# Side-chain swaps in a minibinder against a GntR family transcriptional regulator

Target, a GntR family transcriptional regulator: MDASSLHINPGLPDPIYRQIAEQIRRLASAGHLRPGDALPSVREVAAVHAINPMTVSRAYSQLEAEGVLERLRGKGMVVAHGARPSGGVAARMQQLEPALREAARHSRELELPVDRVLARLRQLLEEDDA

Starting binder: PDFSKMSTKELVDYFYRLFQAALNGDEALLYREGSEYMASLSEEEAQTFMAAVLEVDEELFMELFDHYMAQ

Co-folded model of the target and the binder:
């Protein structure tokens, strides 16, 4: 992946580190970045886009924590094996389970109609993340 | 070591050596010394130090960033 392939717009409301992270996450999820593919170095991205290296490192660190990237000694950041969510649906649903339980608890406390809560969640799932 | 008596280059070289020990399984000193040193720095000083680290070794840079500059 080339550092110039990233699109950074300081005029957008999203922080630059989020713009970087979301682009890489999307490309990896779509299979356009494949496991083992090298990311441009923090230094290279910062130089190409004239941004603070710490902004780039924040994006890379977040992606590593999410399992999208992994750090290879001597090679830097690469797309992690299993960069797409791994495991069957049941395993991936278990990762979501704590958030679902909390939303359900709050919905019951607020006495919200189940159909209204589900409709809103469906809308959120269908939104185009920017 | 007395960090106030060391140049930026000496500090980067010192932390690079600690990082090499951490890769061999002796990581406690890197994180203890890193915590002590980074806590002593202003935001501007931390950015200057981290820029110097990045010029030497990006892996060390990311390790220090993850432990002391990220949330």
């Amino acid at each position: 992946m080339d550092a110039s392939s990233l699109h950074i717009n300081p005029g957008l409301p999203d922080p630059i580190y989020r713009q970087i992270a979301e682009q890489i996450r999307r490309l990896a999820s779509a299979g356009h970045l494949r496991p083992g593919d090298a990311l441009p170095s923090v230094r290279e991205v910062a130089a190409v886009h004239a941004i603070n290296p710490m902004t780039v490192s924040r994006a890379y660190s977040q992606l590593e924590a999410e399992g999208v990237l992994e750090r290879l000694r001597g090679k830097g950041m690469v797309v992690a094996h299993g960069a797409r969510p791994s495991g069957g649906v049941a395993a991936r649903m278990q990762q979501l389970e704590p958030a679902l339980r909390e939303a359900a608890r709050h919905s019951r406390e607020l006495e919200l109609p189940v159909d209204r809560v589900l409709a809103r969640l469906r809308q959120l799932l269908e939104e185009d993340d920017a | 070591p007395d960090f106030s008596k060391m140049s930026t280059k000496e500090l980067v070289d010192y932390f690079y050596r600690l990082f090499q020990a951490a890769l061999n399984g002796d990581e406690a000193l890197l994180y203890r010394e890193g915590s002590e040193y980074m806590a002593s720095l202003s935001e501007e000083e931390a950015q200057t130090f981290m820029a110097a680290v990045l010029e030497v070794d990006e892996e060390l840079f990311m390790e220090l960033f993850d432990h002391y500059m990220a949330q």

All structures and outcomes here were computed from predicted models of the binding interface, not measured.

## Trial 1: E58L+F61M

The sequence containing E58L+F61M was predicted to bind far more loosely, so the starting binder remained the parent sequence. In its fourth helix, Glu58 had hydrogen-bonded to the backbone of target Val42, while Phe61 lay against target Val42, Pro53 and Ser57. The variant could not be placed reliably, perhaps because leucine cannot make that hydrogen bond and methionine lacks the ring's broad face.

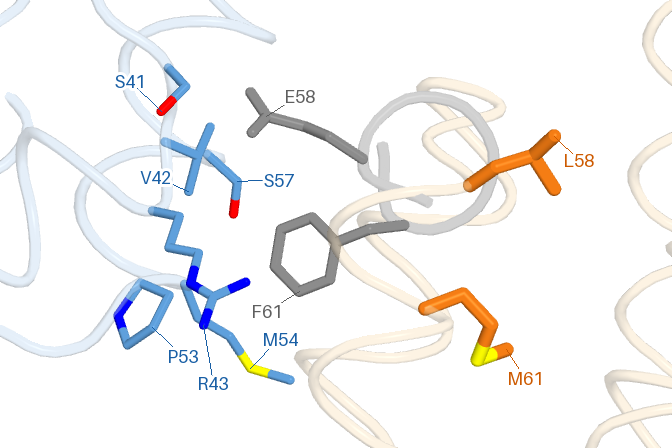
E58L+F61M laid onto the earlier pose, with old side chains gray, new ones orange, and target Ser41, Val42, Pro53 and Ser57 among those in blue. Dashes in these pictures mark polar contacts in a single prediction; the discussion ignores those that don't recur across predictions.

## Trial 2: M62E+H67W

Introducing M62E+H67W lowered predicted affinity and left the binding position uncertain. In helix 4, Met62 had touched target Ser57, whereas His67 had no lasting partner. Burying a charge in place of methionine may have been costly, although the tryptophan could also have contributed.

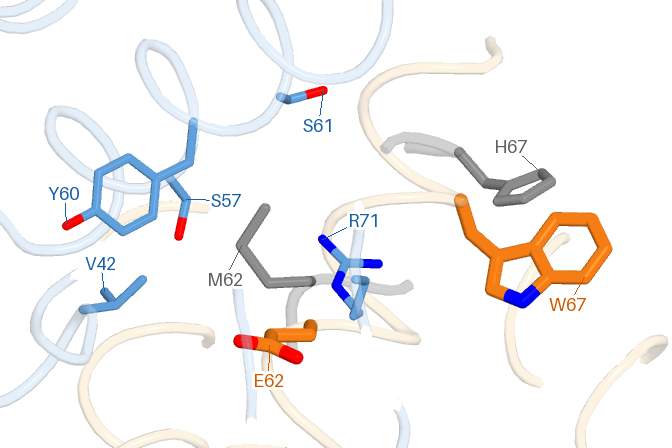
M62E+H67W with target Val42, Ser57, Tyr60 and Arg71.

## Trial 3: S4D+S7T+M62K

Modelled binding under S4D+S7T+M62K was severely impaired, and no dependable complex emerged. The binder's loop residues Ser4 and Ser7 had made no steady contact, so suspicion fell on Met62, where a second charged replacement had now accompanied a loss.

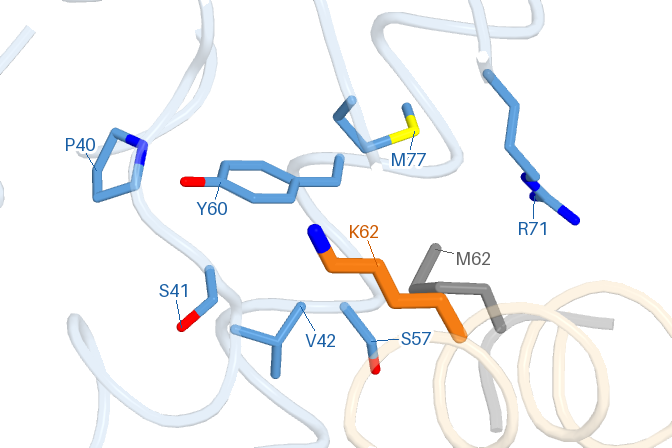
M62K laid onto the earlier pose, with target Val42, Ser57, Tyr60 and Arg71.

## Trial 4: L23K+E43A

The binder with L23K+E43A was expected to bind about as avidly as the parent sequence, which was retained. In helix 1, Lys23 leaned on target Arg73 as leucine had, plausibly through the hydrocarbon part of its side chain. Binder position 43, in helix 3, had no regular partner before or after.

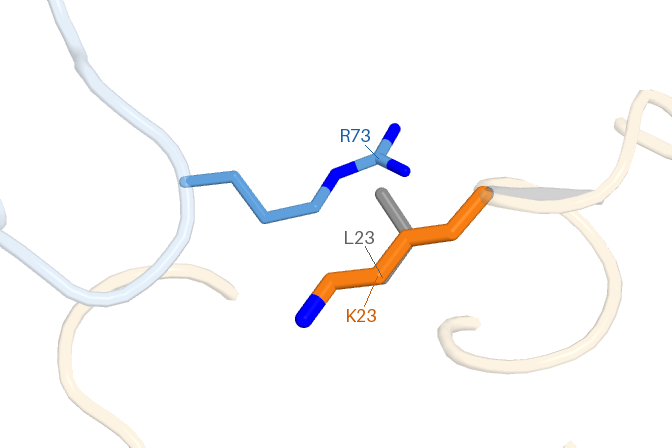
L23K beside target Arg73, with the old binder laid onto the new pose.

## Trial 5: E63D+F65N

In this binder, E63D+F65N boosted predicted binding, and the variant became the parent sequence. In helix 4, Glu63 had formed a salt bridge with target Arg71; the shorter Asp63 paired with both Arg71 and Arg73. Phe65 had covered target Met54, Ser57, Arg58 and Ser61, whereas Asn65 touched Met54 and hydrogen-bonded to its backbone.

Binder Met62 gained contacts with target Val42, Tyr60 and Arg71, while binder Leu23 left Arg73. The smaller side chains may have let helix 4 settle more closely, but neither swap could be credited alone.

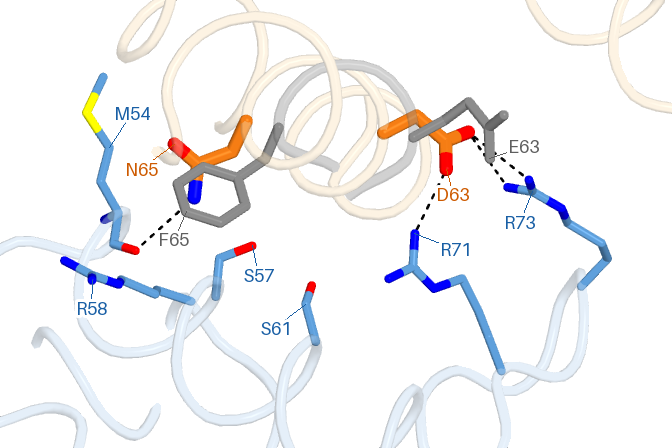
E63D+F65N with target Met54, Ser57, Arg71 and Arg73.

## Trial 6: E55R+M62L

The sequence containing E55R+M62L was predicted to bind much more loosely than its new parent, with no trustworthy placement. Glu55 in helix 3 had paired with target Arg43, which arginine would tend to repel. Binder Met62 had nestled among target Val42, Ser57, Tyr60, Arg71 and Met77, a pocket that may suit a long, flexible chain better than branched leucine.

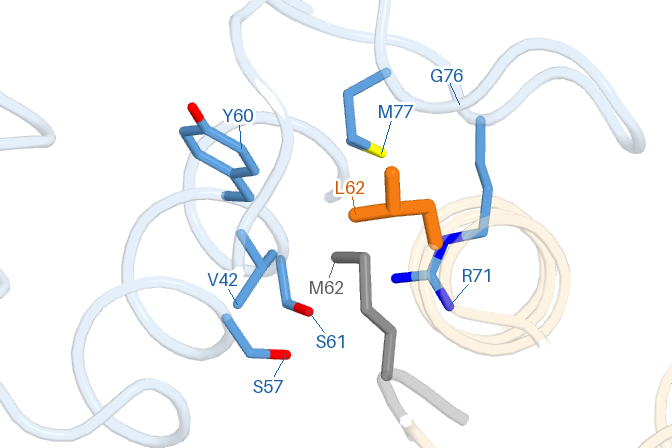
M62L laid onto the earlier pose, with target Val42, Tyr60, Arg71 and Met77.

## Trial 7: L23Q+E45K+E55D

Introducing L23Q+E45K+E55D kept computed affinity about level, and the swaps were not adopted. Binder positions 23 and 45 stayed without steady contacts. Asp55 lost the salt bridge to target Arg43, while binder Asn65 gained a hydrogen bond to target Ser57. Either the bridge mattered little or the new bond offset it.

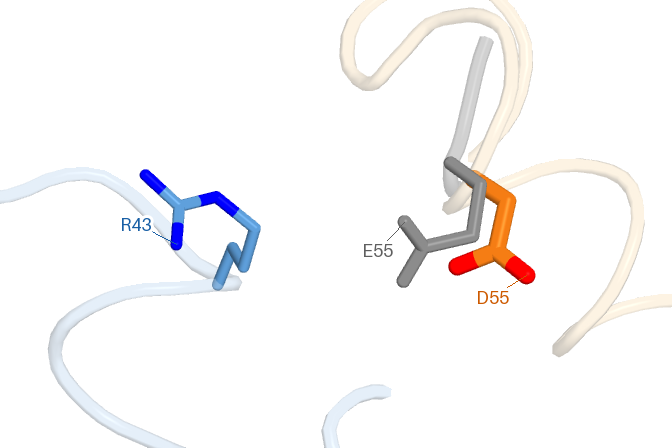
E55D with target Arg43.

## Trial 8: L23Q+N24R+L60F

Predicted binding under L23Q+N24R+L60F was roughly preserved, and the parent sequence stood. Binder Gln23 touched target Arg73 and made a backbone hydrogen bond with it; positions 24 and 60 remained unengaged. Contacts shifted elsewhere too, with new hydrogen bonds to target Arg43 and Ser57 but loss of binder Glu59's salt bridge to Arg73. Gains and losses may have cancelled.

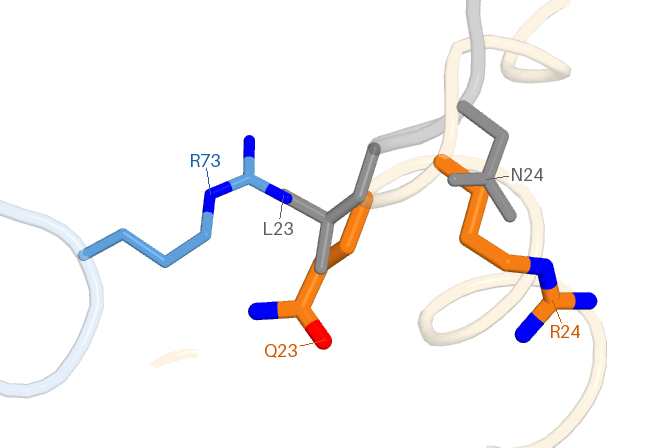
L23Q+N24R with target Arg73, the old binder laid onto the new pose.

## Trial 9: E58R+F61K

The binder with E58R+F61K was expected to bind far less avidly than the parent sequence, and its position was unresolved. Glu58 had hydrogen-bonded to the backbone of target Val42 and Arg43, and Phe61 had covered target Pro53, Met54 and Ser57. Arginine's side chain cannot accept such bonds, and lysine probably suited that largely nonpolar patch poorly.

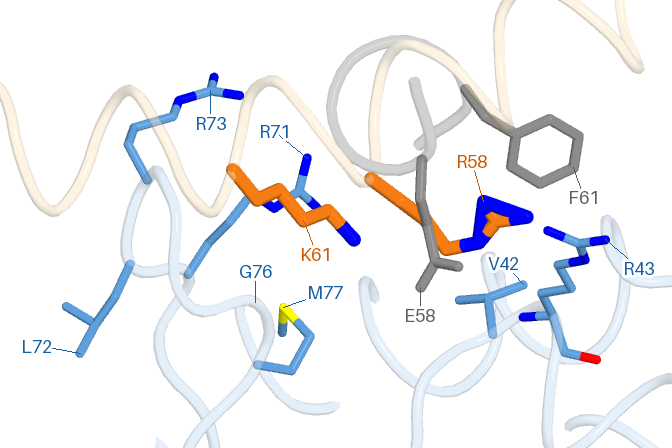
E58R+F61K laid onto the earlier pose, with target Val42, Arg43, Arg71 and Arg73.

## Trial 10: E58H+F61M

In this binder, E58H+F61M sharply reduced modelled binding and gave no convincing complex. The same two helix 4 residues were replaced, this time without a strong positive charge. Losing the carboxylate at target Val42 and Arg43, the ring at Pro53, or both therefore seemed damaging in itself.

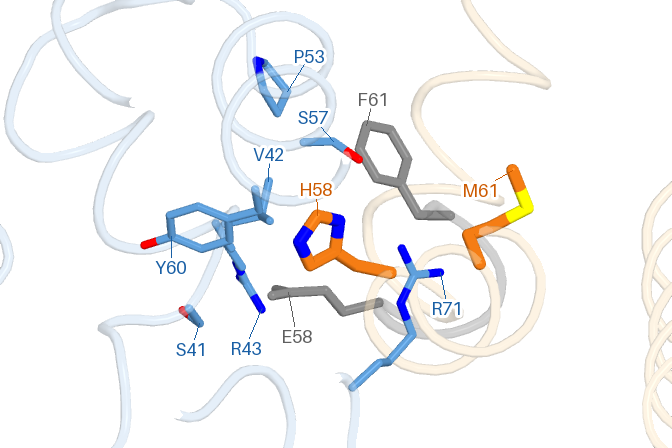
E58H+F61M laid onto the earlier pose, with target Val42, Arg43, Pro53 and Ser57.

## Trial 11: L23Q+M50Y

The sequence containing L23Q+M50Y was predicted to bind more loosely. In helix 3, Tyr50 rested on target Met54 as methionine had, but binder Met69 lost its own contact there. Gln23 found no steady partner. The rigid tyrosine ring may have disturbed the packing around Met54.

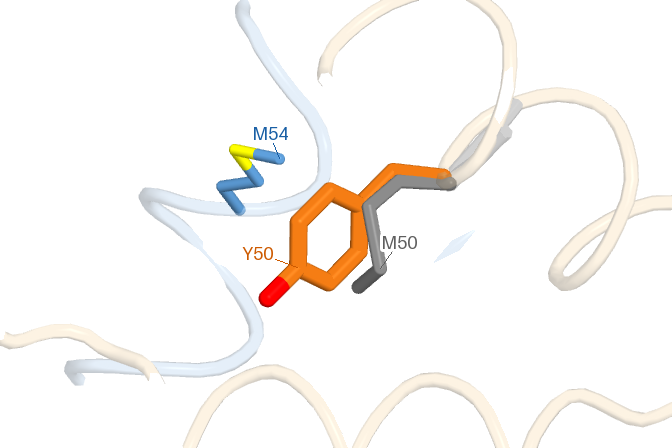
M50Y with target Met54.

## Trial 12: M50A+E58K+D63E

Introducing M50A+E58K+D63E greatly lowered predicted affinity and left no reliable binding mode. Each swap offered a possible cause: alanine shortened the side chain touching target Met54, lysine removed the acceptor for the target backbone at Val42 and Arg43, and glutamate replaced the aspartate bridging target Arg71 and Arg73.

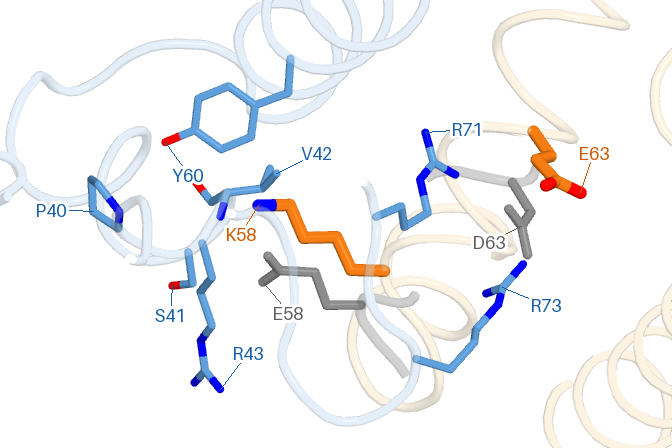
E58K+D63E laid onto the earlier pose, with target Val42, Arg43, Arg71 and Arg73.

## Trial 13: E55Q+D66H

Computed binding under E55Q+D66H was heavily impaired, with the binder's placement in doubt. Asp66 in helix 4 had hydrogen-bonded to target Ser61 and paired with target Arg71. Since binder Glu55's bridge to target Arg43 had been lost without evident cost in trial 7, removal of Asp66 was the likelier cause.

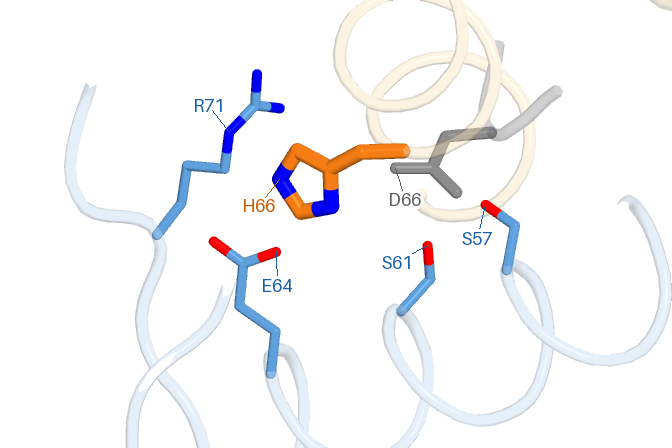
D66H with target Ser57, Ser61, Glu64 and Arg71.

## Trial 14: D63Q+N65H

The binder with D63Q+N65H was expected to bind less avidly than the parent sequence and took up no clear position. Neutral glutamine could not reproduce Asp63's salt bridges to target Arg71 and Arg73. Histidine may also have fitted poorly where Asn65 had reached the backbone of target Met54.

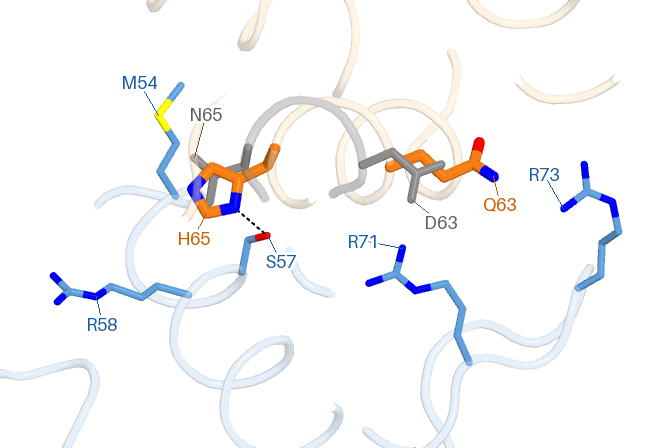
D63Q+N65H with target Met54, Ser57, Arg71 and Arg73.

## Trial 15: E59W+D66W

In this binder, E59W+D66W reduced predicted binding. Glu59 in helix 4 had paired with target Arg73 and hydrogen-bonded to the Gly74 backbone; Trp59 instead lay against target Arg71, Gly76 and Met77. Trp66 touched target Ser61 but lacked aspartate's hydrogen bond and salt bridge, and binder Met62 lost contact with target Ser57 and Arg71. The new packing, even with hydrogen bonds gained elsewhere, apparently did not repay these losses.

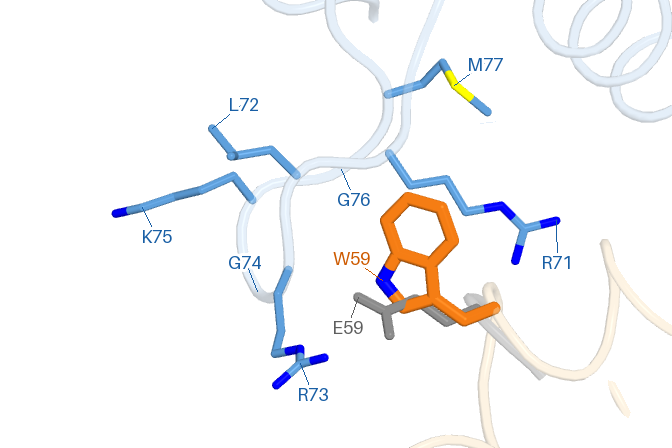
E59W with target Arg71, Arg73, Gly74, Gly76 and Met77.

## Trial 16: F61I+D66W+M69Y

The sequence containing F61I+D66W+M69Y was predicted to bind far more loosely, without a well-defined complex. Helix 4 gave up its ring over target Pro53, its acid at target Ser61 and Arg71, and a methionine on target Met54. Isoleucine may have been a poor match in shape for phenylalanine, but the three effects could not be separated.

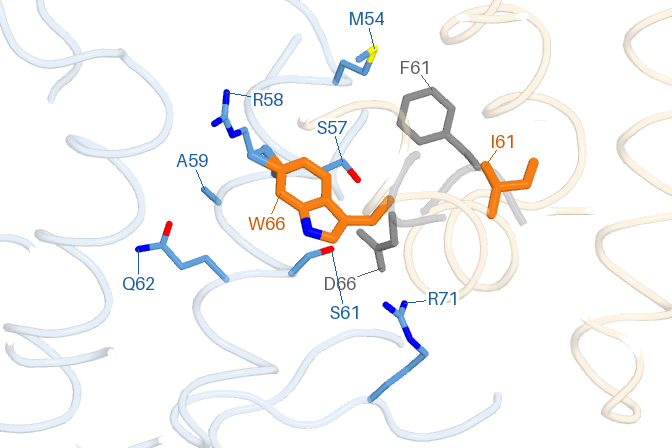
F61I+D66W with target Met54, Ser57, Ser61 and Arg71.

## Trial 17: E55K+E58N

Introducing E55K+E58N lowered modelled affinity. Binder Lys55 only grazed target Arg43, where glutamate had formed a salt bridge. Asn58 kept a hydrogen bond to the Arg43 backbone but lost the contacts with target Ser41 and Val42. An amide can partly mimic a carboxylate, which may explain why this loss was milder than in the other trials that replaced Glu58.

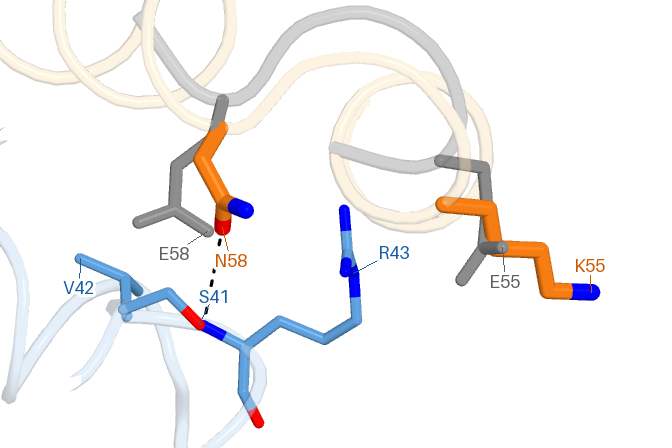
E55K+E58N with target Ser41, Val42 and Arg43.

## Trial 18: L30F+A51E

Predicted binding under L30F+A51E was greatly improved, and this variant became the parent sequence. Neither position 30 in helix 2 nor position 51 in helix 3 steadily touched the target, before or after. Elsewhere, binder Phe19 and Leu23 came to rest on target Arg73, and binder Leu54 gained a backbone hydrogen bond to target Arg43, while binder Glu55 and Glu59 lost their salt bridges. The helices may have shifted, but the contacts did not explain so large a gain.

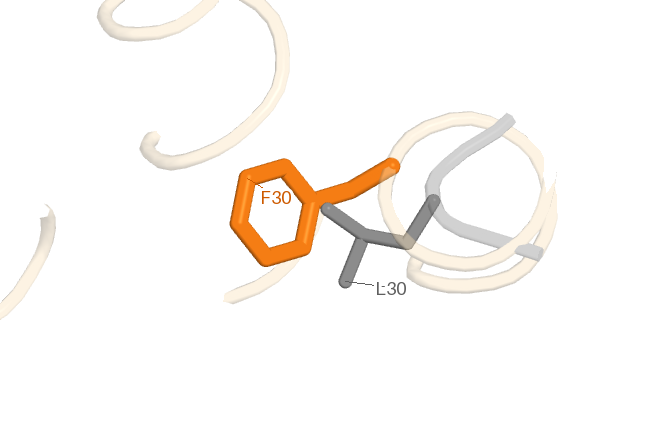
L30F with the old binder laid onto the new pose and no target residue near enough to draw.

## Trial 19: L23Q+A39G+H67L

The binder with L23Q+A39G+H67L was expected to bind more avidly than the parent sequence and replaced it. Gln23 kept leucine's contact with target Arg73 and added a hydrogen bond, and binder Glu59 regained its salt bridge there. Positions 39 in helix 2 and 67 in helix 4 remained without steady partners. Gln23 was a plausible contributor, yet trials 7, 8 and 11 had included it without a gain, so any benefit probably depended on the surrounding sequence.

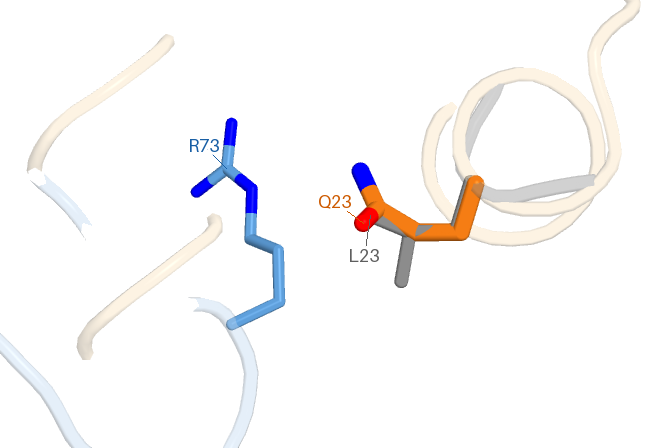
L23Q beside target Arg73, with the old binder laid onto the new pose.

## What the target wants from a binder

The best design carried L23Q+L30F+A39G+A51E+E63D+F65N+H67L and was predicted to bind far better than the starting binder.

Final binder: PDFSKMSTKELVDYFYRLFQAAQNGDEALFYREGSEYMGSLSEEEAQTFMEAVLEVDEELFMDLNDLYMAQ

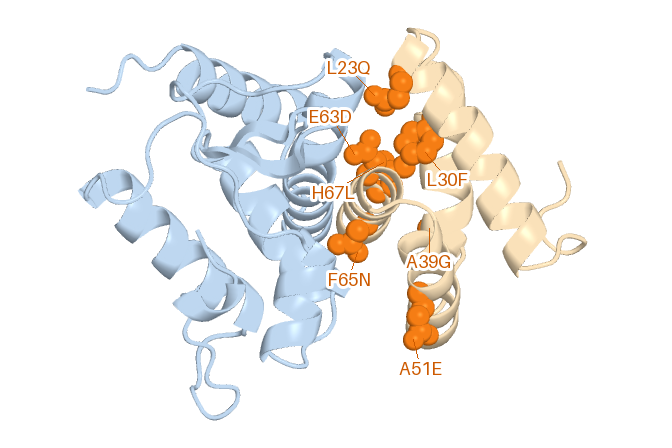
The whole final complex, with the target pale blue, the binder pale orange and side chains that differ from the start as orange spheres.

The predictions favored an interface carried by binder helix 4, although every swap came in combination and individual roles remained inferences. At its center, they favored aromatic Phe61 over target Val42, Pro53 and Met54, and flexible, nonpolar Met62 in the pocket containing target Tyr60 and Met77. Around these they favored acids: Glu58 for the target backbone at Val42 and Arg43, and Glu59, Asp63 and Asp66 for target Arg71 and Arg73. Small, polar Asn65 suited target Met54 and Ser57. From the other helices, Met50 supported the contact with Met54, Leu54 met target Arg43, and Phe19 and Gln23 met Arg73.

The predictions argued against removing the helix 4 acids, replacing the ring at binder position 61, putting charge or branching at 62, or placing tyrosine at 50. Positions without direct contacts still deserved attention, since the largest predicted step forward came from a pair of them.